Biochemist: The target is an ASCH domain-containing protein from the TACK group: MAGRKPLNFSKEYKQKILSGEKRSTIRLRTSLKLGEIVEVNVGGEKIGTAQIVKVERKRLEQLTDNDARQDGFRNVKELLRALRKHYGKLPRNAEVYILGFKFKAKGRRRKKG

The starting minibinder is: QEEEEEEEESPEARAKRRRYQRAFRRFLRRLDRVYRERGLRDGSAAAKRVMWELYDEFERANPGSQ

Backbone model:
């Protein structure tokens, strides 16, 4: 195994990731570090890789509309809806990690692998 | 890990999650009503304080699957 960690997403985010609209993800825990290259899976399908370019810890109540937009949502209210759907109970003081990433789609050629 | 957990859900777990989603939508509708009633501008500091106060109430009333 090459030791590359996965970064998994719900299938509904595929187009947002491919288009660059979603360039961050918010997780409750992470072992990912700045500069790390991860496998990007959507709905169980590997669609490419991403380099982690931001790791920021915030309380849920500190999220901004700008954070939401980078995550692919119009504002914090829509972001909260998604976070609740995925994680269930989240008190306002829960710590979350904003993982910013630069996505690279897999090409058809397998030249470097 | 958002999608893989949904694909593995039992019907009962899905039903609980959907009840949460409905409860959260009700919270959002209540929030919009309060903004209108108090003349709060969405995104203002006062509006954000009200949002998080009502969020606390919603969270306490809906303890979740955990």
């Amino acid at each position: 195994m090459a030791g590359r960690k996965p970064l998994n997403f719900s299938k509904e985010y595929k187009q947002k990731i491919l288009s660059g609209e979603k360039r961050s993800t918010i997780r409750l825990r992470t072992s990912l570090k700045l500069g790390e290259i991860v496998e990007v899976n959507v709905g169980g399908e590997k669609i490419g890789t991403a380099q982690i370019v931001k790791v920021e810890r915030k309380r849920l109540e500190q999220l901004t509309d700008n954070d939401a937009r980078q995550d692919g949502f119009r504002n914090v209210k829509e972001l909260l809806r998604a976070l609740r759907k995925h994680y269930g109970k989240l008190p306002r003081n829960a710590e979350v990690y904003i993982l910013g990433f630069k996505f690279k789609a897999k090409g058809r050629r397998r030249k470097k692998g | 890990q958002e999608e893989e957990e949904e694909e593995e859900e039992s019907p009962e777990a899905r039903a609980k999650r959907r009840r949460y989603q409905r409860a959260f939508r009700r919270f959002l509708r209540r929030l919009d009503r309060v903004y209108r009633e108090r003349g709060l501008r969405d995104g203002s500091a006062a509006a954000k304080r009200v949002m998080w106060e009502l969020y606390d109430e919603f969270e306490r009333a809906n303890p979740g699957s955990q």

Structural biologist: All the structures and binding effects here are computed predictions rather than laboratory measurements.

Biochemist: The binder's loop residue E4 has no steady contact with the target. Does E4A improve affinity?

Structural biologist: No, predicted affinity is steady, and the parent stays. Alanine makes no lasting contact either, so the position seems to contribute little.

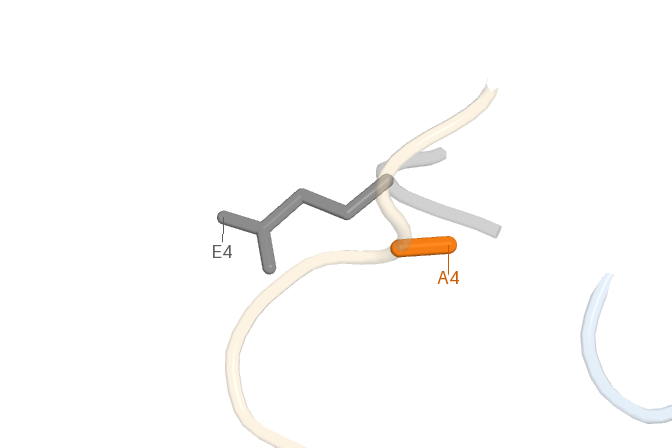
E4A, with the old binder laid onto the new pose and no target residue close enough to draw; close-ups show old side chains gray, new ones orange and target residues blue. Dashes in these pictures mark polar contacts in a single prediction; the text follows the consensus of the predictions, so the two can differ.

Biochemist: The binder's loop residue N62 only grazes target R84 and K89. Characterise the outcome of N62D.

Structural biologist: Predicted binding improves, making this the parent. D62 forms a salt bridge with target R84, although binder E59 loses its bridge to target K89. Aspartate adds negative charge with little change in shape, which probably suits this basic patch.

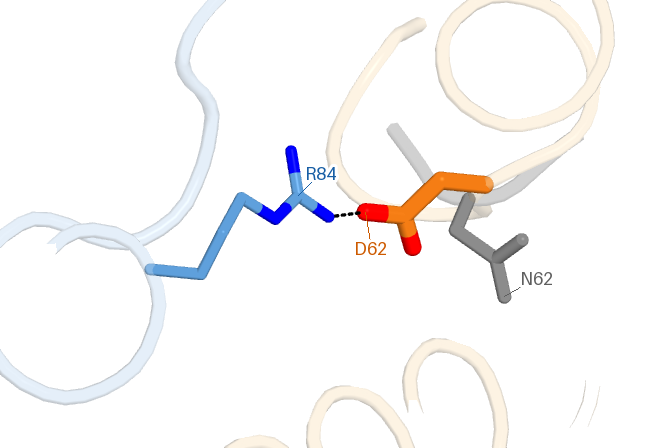
N62D with target R84.

Biochemist: In the binder's second helix, E59 bridges to target R84, hydrogen-bonds to the L90 backbone and packs against L90 and P91. With E59L, would the binder hold more firmly?

Structural biologist: No, about as firmly in the model, so E59 stays. Leucine packs only against target K89. New contacts elsewhere may compensate, including a salt bridge from binder D56 to target R92.

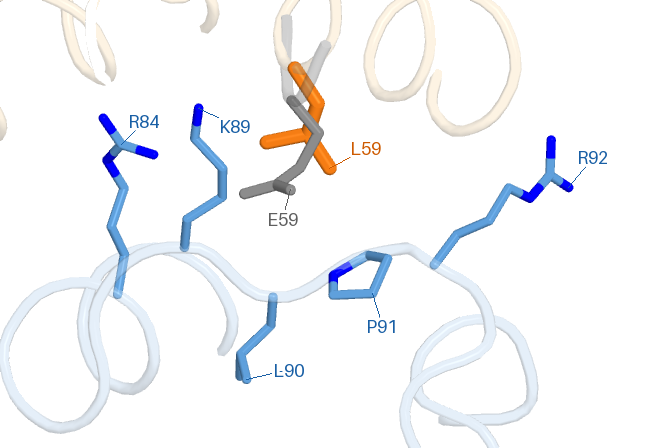
E59L with target R84, K89, L90, P91 and R92.

Biochemist: F24, in the binder's first helix, rests on target L80, R81 and R84, while loop residue G43 brushes target D65. Summarise the consequence of F24M/G43K.

Structural biologist: Predicted binding is greatly reduced, with no reliable pose, and neither mutation is kept. Losing the flat ring could weaken packing, or replacing glycine could strain the loop; this variant cannot separate the two.

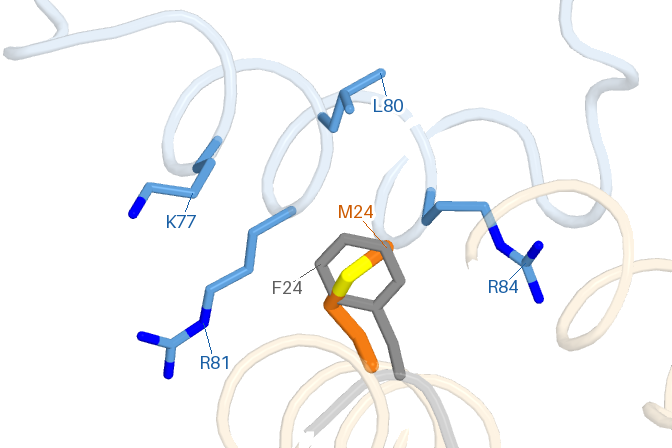
F24M with target K77, L80, R81 and R84.

Biochemist: Is E2Q/E4D/F24H a gain-of-affinity variant? Besides F24, it changes binder loop residues E2, just touching target N8 and R27, and E4, grazing G44.

Structural biologist: No, it reduces predicted affinity and is dropped. Q2 skims target R27 and D4 has no steady partner. H24 packs on target L80 and R81 and hydrogen-bonds to the K77 backbone, but it and binder F58 both lose their packing on R84. A smaller, more polar ring may cover this surface less well, though the other mutations could contribute.

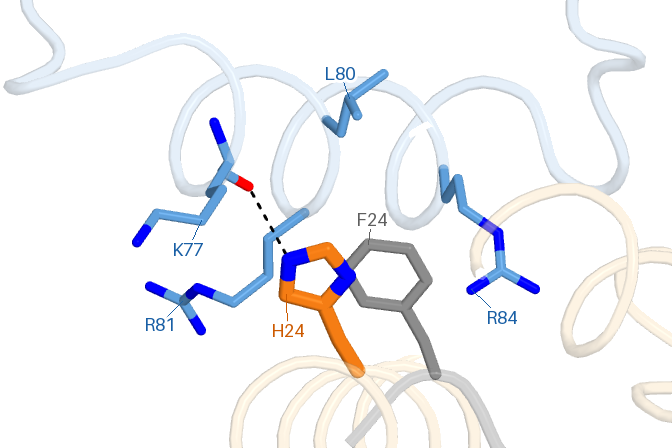
F24H with target K77, L80, R81 and R84.

Biochemist: Y55, in the binder's second helix, packs against target L60, L80, R84, P91 and R92 and hydrogen-bonds to the L90 backbone. D62 bridges to R84. Does Y55I/D62G improve affinity?

Structural biologist: No, predicted affinity drops sharply, no dependable pose emerges, and the parent stands. Isoleucine lacks tyrosine's reach and hydroxyl, and glycine gives up the charge, so both losses may count.

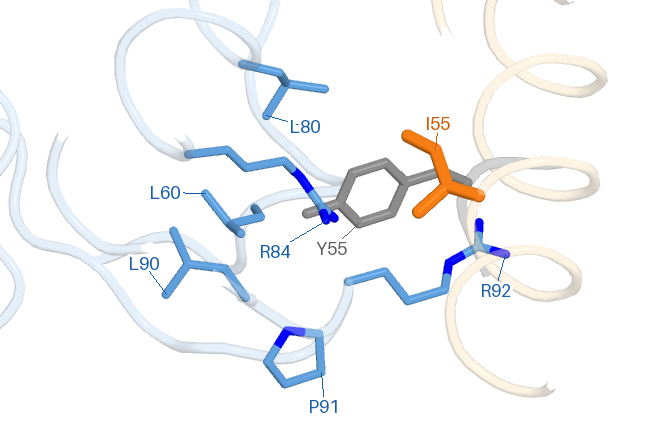
Y55I with target L60, L80, R84, L90, P91 and R92.

Biochemist: Characterise Y55F/D62E/S65A, which changes the same pair plus binder loop residue S65, in light contact with target K89.

Structural biologist: Predicted binding is severely impaired, again without a trustworthy pose, so it is discarded. Ring and charge both survive, suggesting that the tyrosine hydroxyl or aspartate's shorter reach matters, though S65A is not excluded.

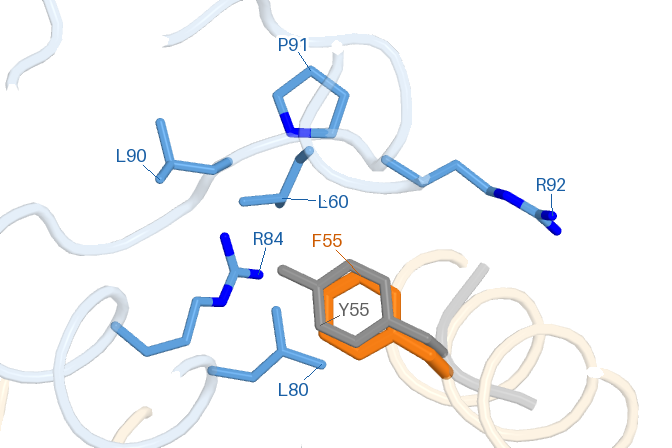
Y55F with target L60, L80, R84, L90, P91 and R92.

Biochemist: The binder's terminal Q1 brushes target R27, first-helix Y35 brushes K77, and E59 engages R84, L90 and P91. Would Q1R/Y35H/E59R hold more firmly?

Structural biologist: No, far less firmly by prediction, with no credible pose, and the parent stays. Leucine was tolerated at 59, so I suspect repulsion from arginine near target R84 and K89 more than loss of the acid. The other mutations remain possible causes.

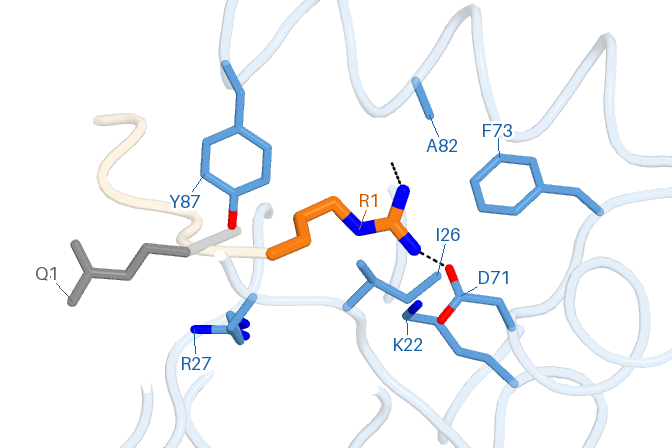
Q1R with target K22, I26, R27, D71, F73, A82 and Y87.

Biochemist: Binder loop residue E8 and first-helix residues Y20 and R25 all lack steady target contacts. Summarise the consequence of E8N/Y20T/R25E.

Structural biologist: Predicted binding is enhanced, and all three enter the parent. N8 remains free, T20 grazes target R84, and E25 forms a salt bridge with R81. Binder E59 also regains its bridge to target K89. Reversing the charge beside R81 is a plausible explanation, but no variant isolates it.

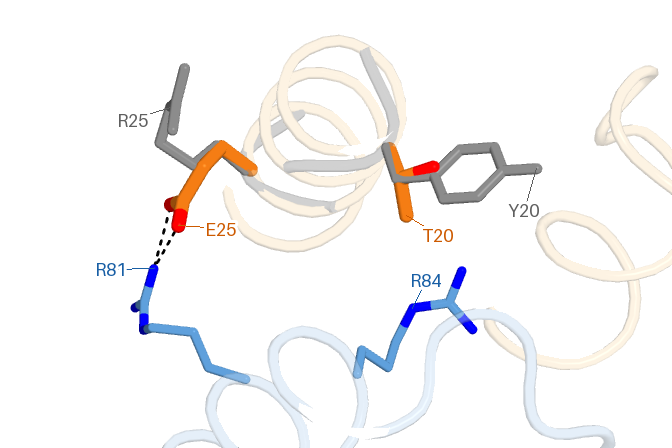
R25E and Y20T with target R81 and R84.

Biochemist: In this parent, binder D62 packs against target K89 and forms a salt bridge with it. Is the reversion D62N a gain-of-affinity mutation?

Structural biologist: No, it lowers predicted affinity, so D62 stays. Asparagine has no steady contact, and binder E59 loses its bonds to target K89 and L90. Changing position 62 alone now favors the acid in both directions, pointing to its charge.

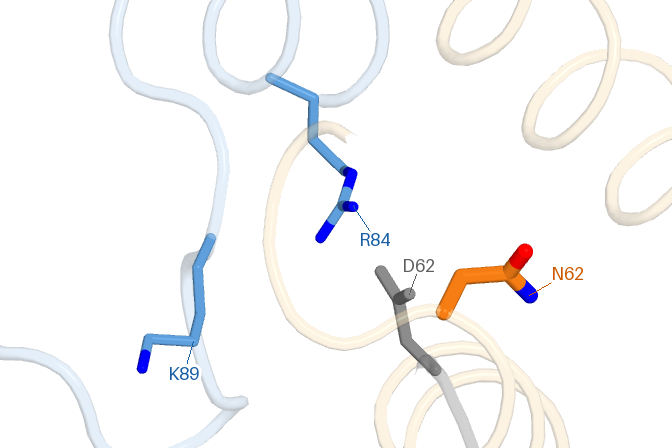
D62N with target R84 and K89.

Biochemist: The binder's D42, in the loop between the helices, forms a salt bridge with target K77. Does D42S improve affinity?

Structural biologist: No, predicted affinity drops, and D42 is retained. Serine finds no steady partner, and binder E59 loses its bridge to target K89 and its bond to L90. The K77 bridge may help keep the binder seated.

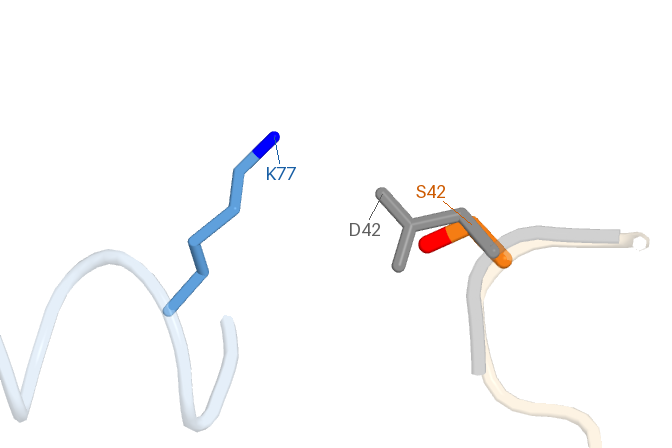
D42S with target K77.

Biochemist: Binder loop residue E5 skims target F9. Characterise the outcome of E5M.

Structural biologist: Predicted binding is essentially unchanged, as is the parent. Methionine packs against target H86, but a contact from a presumably flexible tail may be worth little.

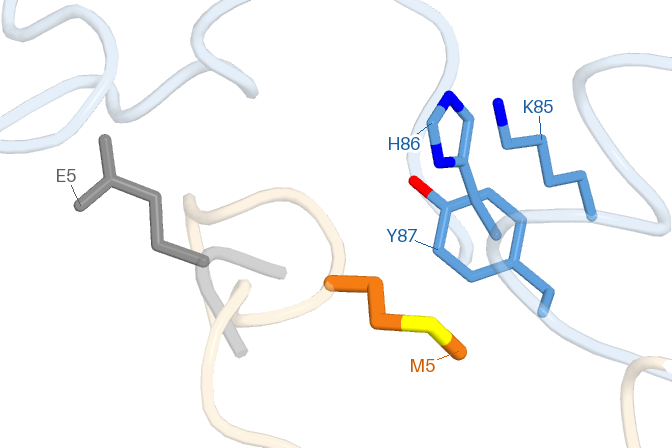
E5M with target K85, H86 and Y87, the old binder laid onto the new pose.

Biochemist: W52, in the binder's second helix, packs on target L60, E61, L80 and R92, with a backbone hydrogen bond to R92. E4 now hydrogen-bonds to target S10, and E59 bridges to R84 and K89. Would E4Y/W52Y/E59R hold more firmly?

Structural biologist: No, much less firmly in the prediction, which finds no convincing pose, so nothing carries forward. Tyrosine may cover less than tryptophan, but E59R again puts positive charge in a basic patch, so W52Y cannot be blamed alone.

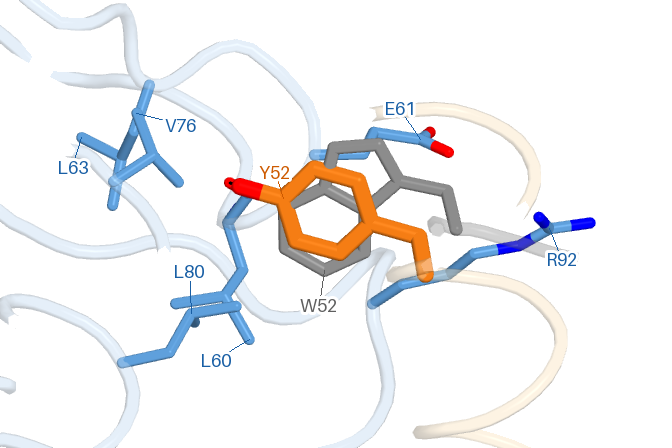
W52Y with target L60, E61, L63, V76, L80 and R92.

Biochemist: In the binder's second helix, K48 has no steady contact and F58 lies against target R84. Summarise the consequence of K48S/F58M.

Structural biologist: Predicted binding is enhanced, and this becomes the parent. S48 stays free and M58 still packs on target R84, while binder D32 loses its bridge to target K77. The contacts don't explain the gain; a more adaptable side chain or less positive charge might.

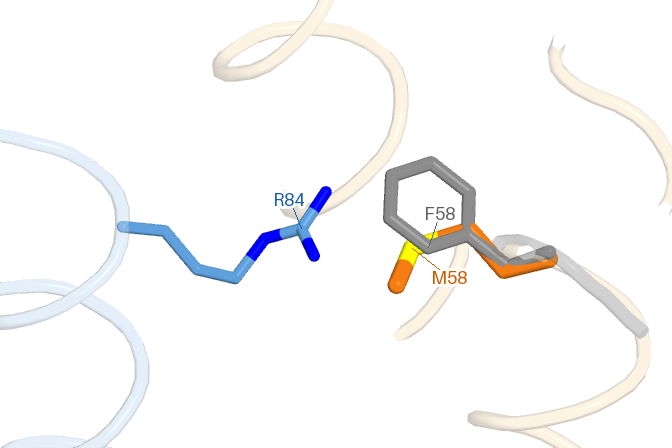
F58M with target R84.

Biochemist: Binder E4 is free again, F24 rests on target L80, R81 and R84, and E25 bridges to R81. Is E4I/F24L/E25P a gain-of-affinity variant?

Structural biologist: No, it greatly reduces predicted affinity and is set aside. I4 packs on target Y87, but L24 loses L80 and P25 loses the salt bridge. Proline may also distort the first helix, so several causes are possible.

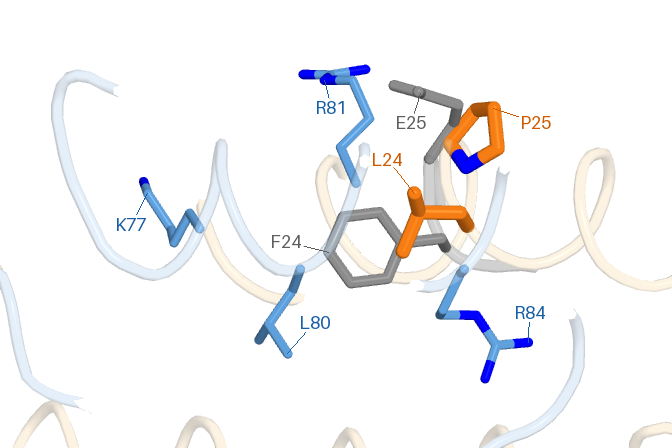
F24L and E25P with target K77, L80, R81 and R84.

Biochemist: Q21, in the binder's first helix, just reaches target K85, and E4 has no steady partner. Does E4A/Q21N improve affinity?

Structural biologist: No, predicted affinity drops, and the parent stays. A4 brushes target S10, N21 has no steady contact, and binder Y55 loses a hydrogen bond to target R84. E4A was neutral in the starting design, so I suspect asparagine, which is shorter and less suited to helices.

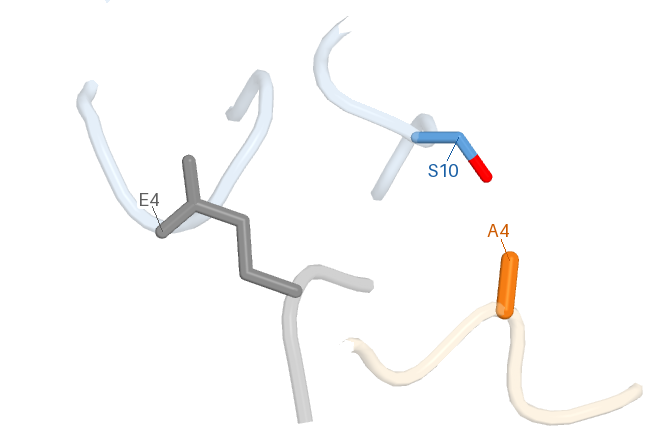
E4A with target S10, the old binder laid onto the new pose.

Biochemist: Binder D42 bridges to target K77, E59 bridges to R84 and contacts K89 and L90, and S65 grazes K89. Characterise D42S/E59L/S65N.

Structural biologist: Predicted binding is about unchanged, so the parent remains. S42 packs on target T64 and V76, L59 has no steady contact, and N65 hydrogen-bonds to R84. The binder sits differently, which may explain why D42S is tolerated here despite hurting alone.

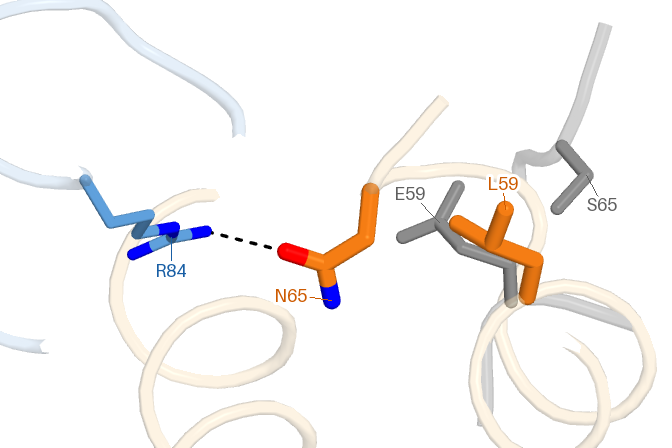
E59L and S65N with target R84, the old binder laid onto the new pose.

Biochemist: Which design is best overall?

Structural biologist: The one carrying E8N/Y20T/R25E/K48S/F58M/N62D, predicted to bind far better than the start, with a confidently modelled interface: QEEEEEENESPEARAKRRRTQRAFERFLRRLDRVYRERGLRDGSAAASRVMWELYDEMERADPGSQ

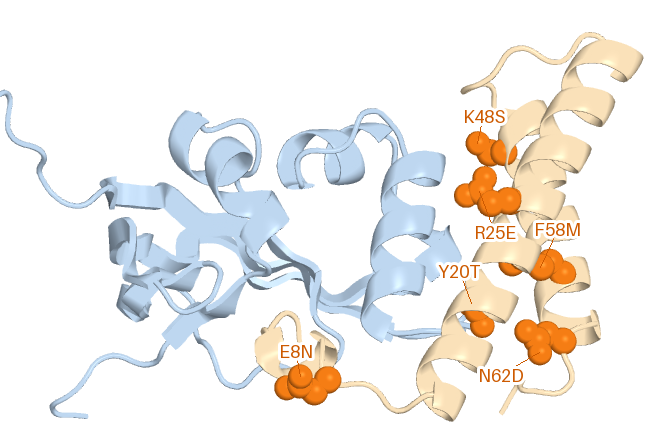
The final complex, with the target pale blue, the binder pale orange and side chains that differ from the start as orange spheres.

Biochemist: What does this target want from a binder?

Structural biologist: The predictions favor an aromatic core bordered by acids. Binder F24 covers target L80, R81 and R84; W52 covers L60, E61, L80 and R92; and Y55 packs between them, hydrogen-bonding to R84 and the L90 backbone. Every variant replacing one of these fares worse, though always alongside other mutations. Binder L28 and M51 add nonpolar packing on target K77, and M58 on R84.

Around that core, the predictions favor binder D42 facing target K77, E25 facing R81, and D62 near R84 and K89, with single mutations supporting D42 and D62. Binder E59 pairs with target R84, although leucine is tolerated there. They disfavor arginine at 59, proline at 25, and shrinking the aromatics or removing the Y55 hydroxyl, all judged from combined mutations. Extra contacts from the binder's N-terminal tail show no predicted benefit.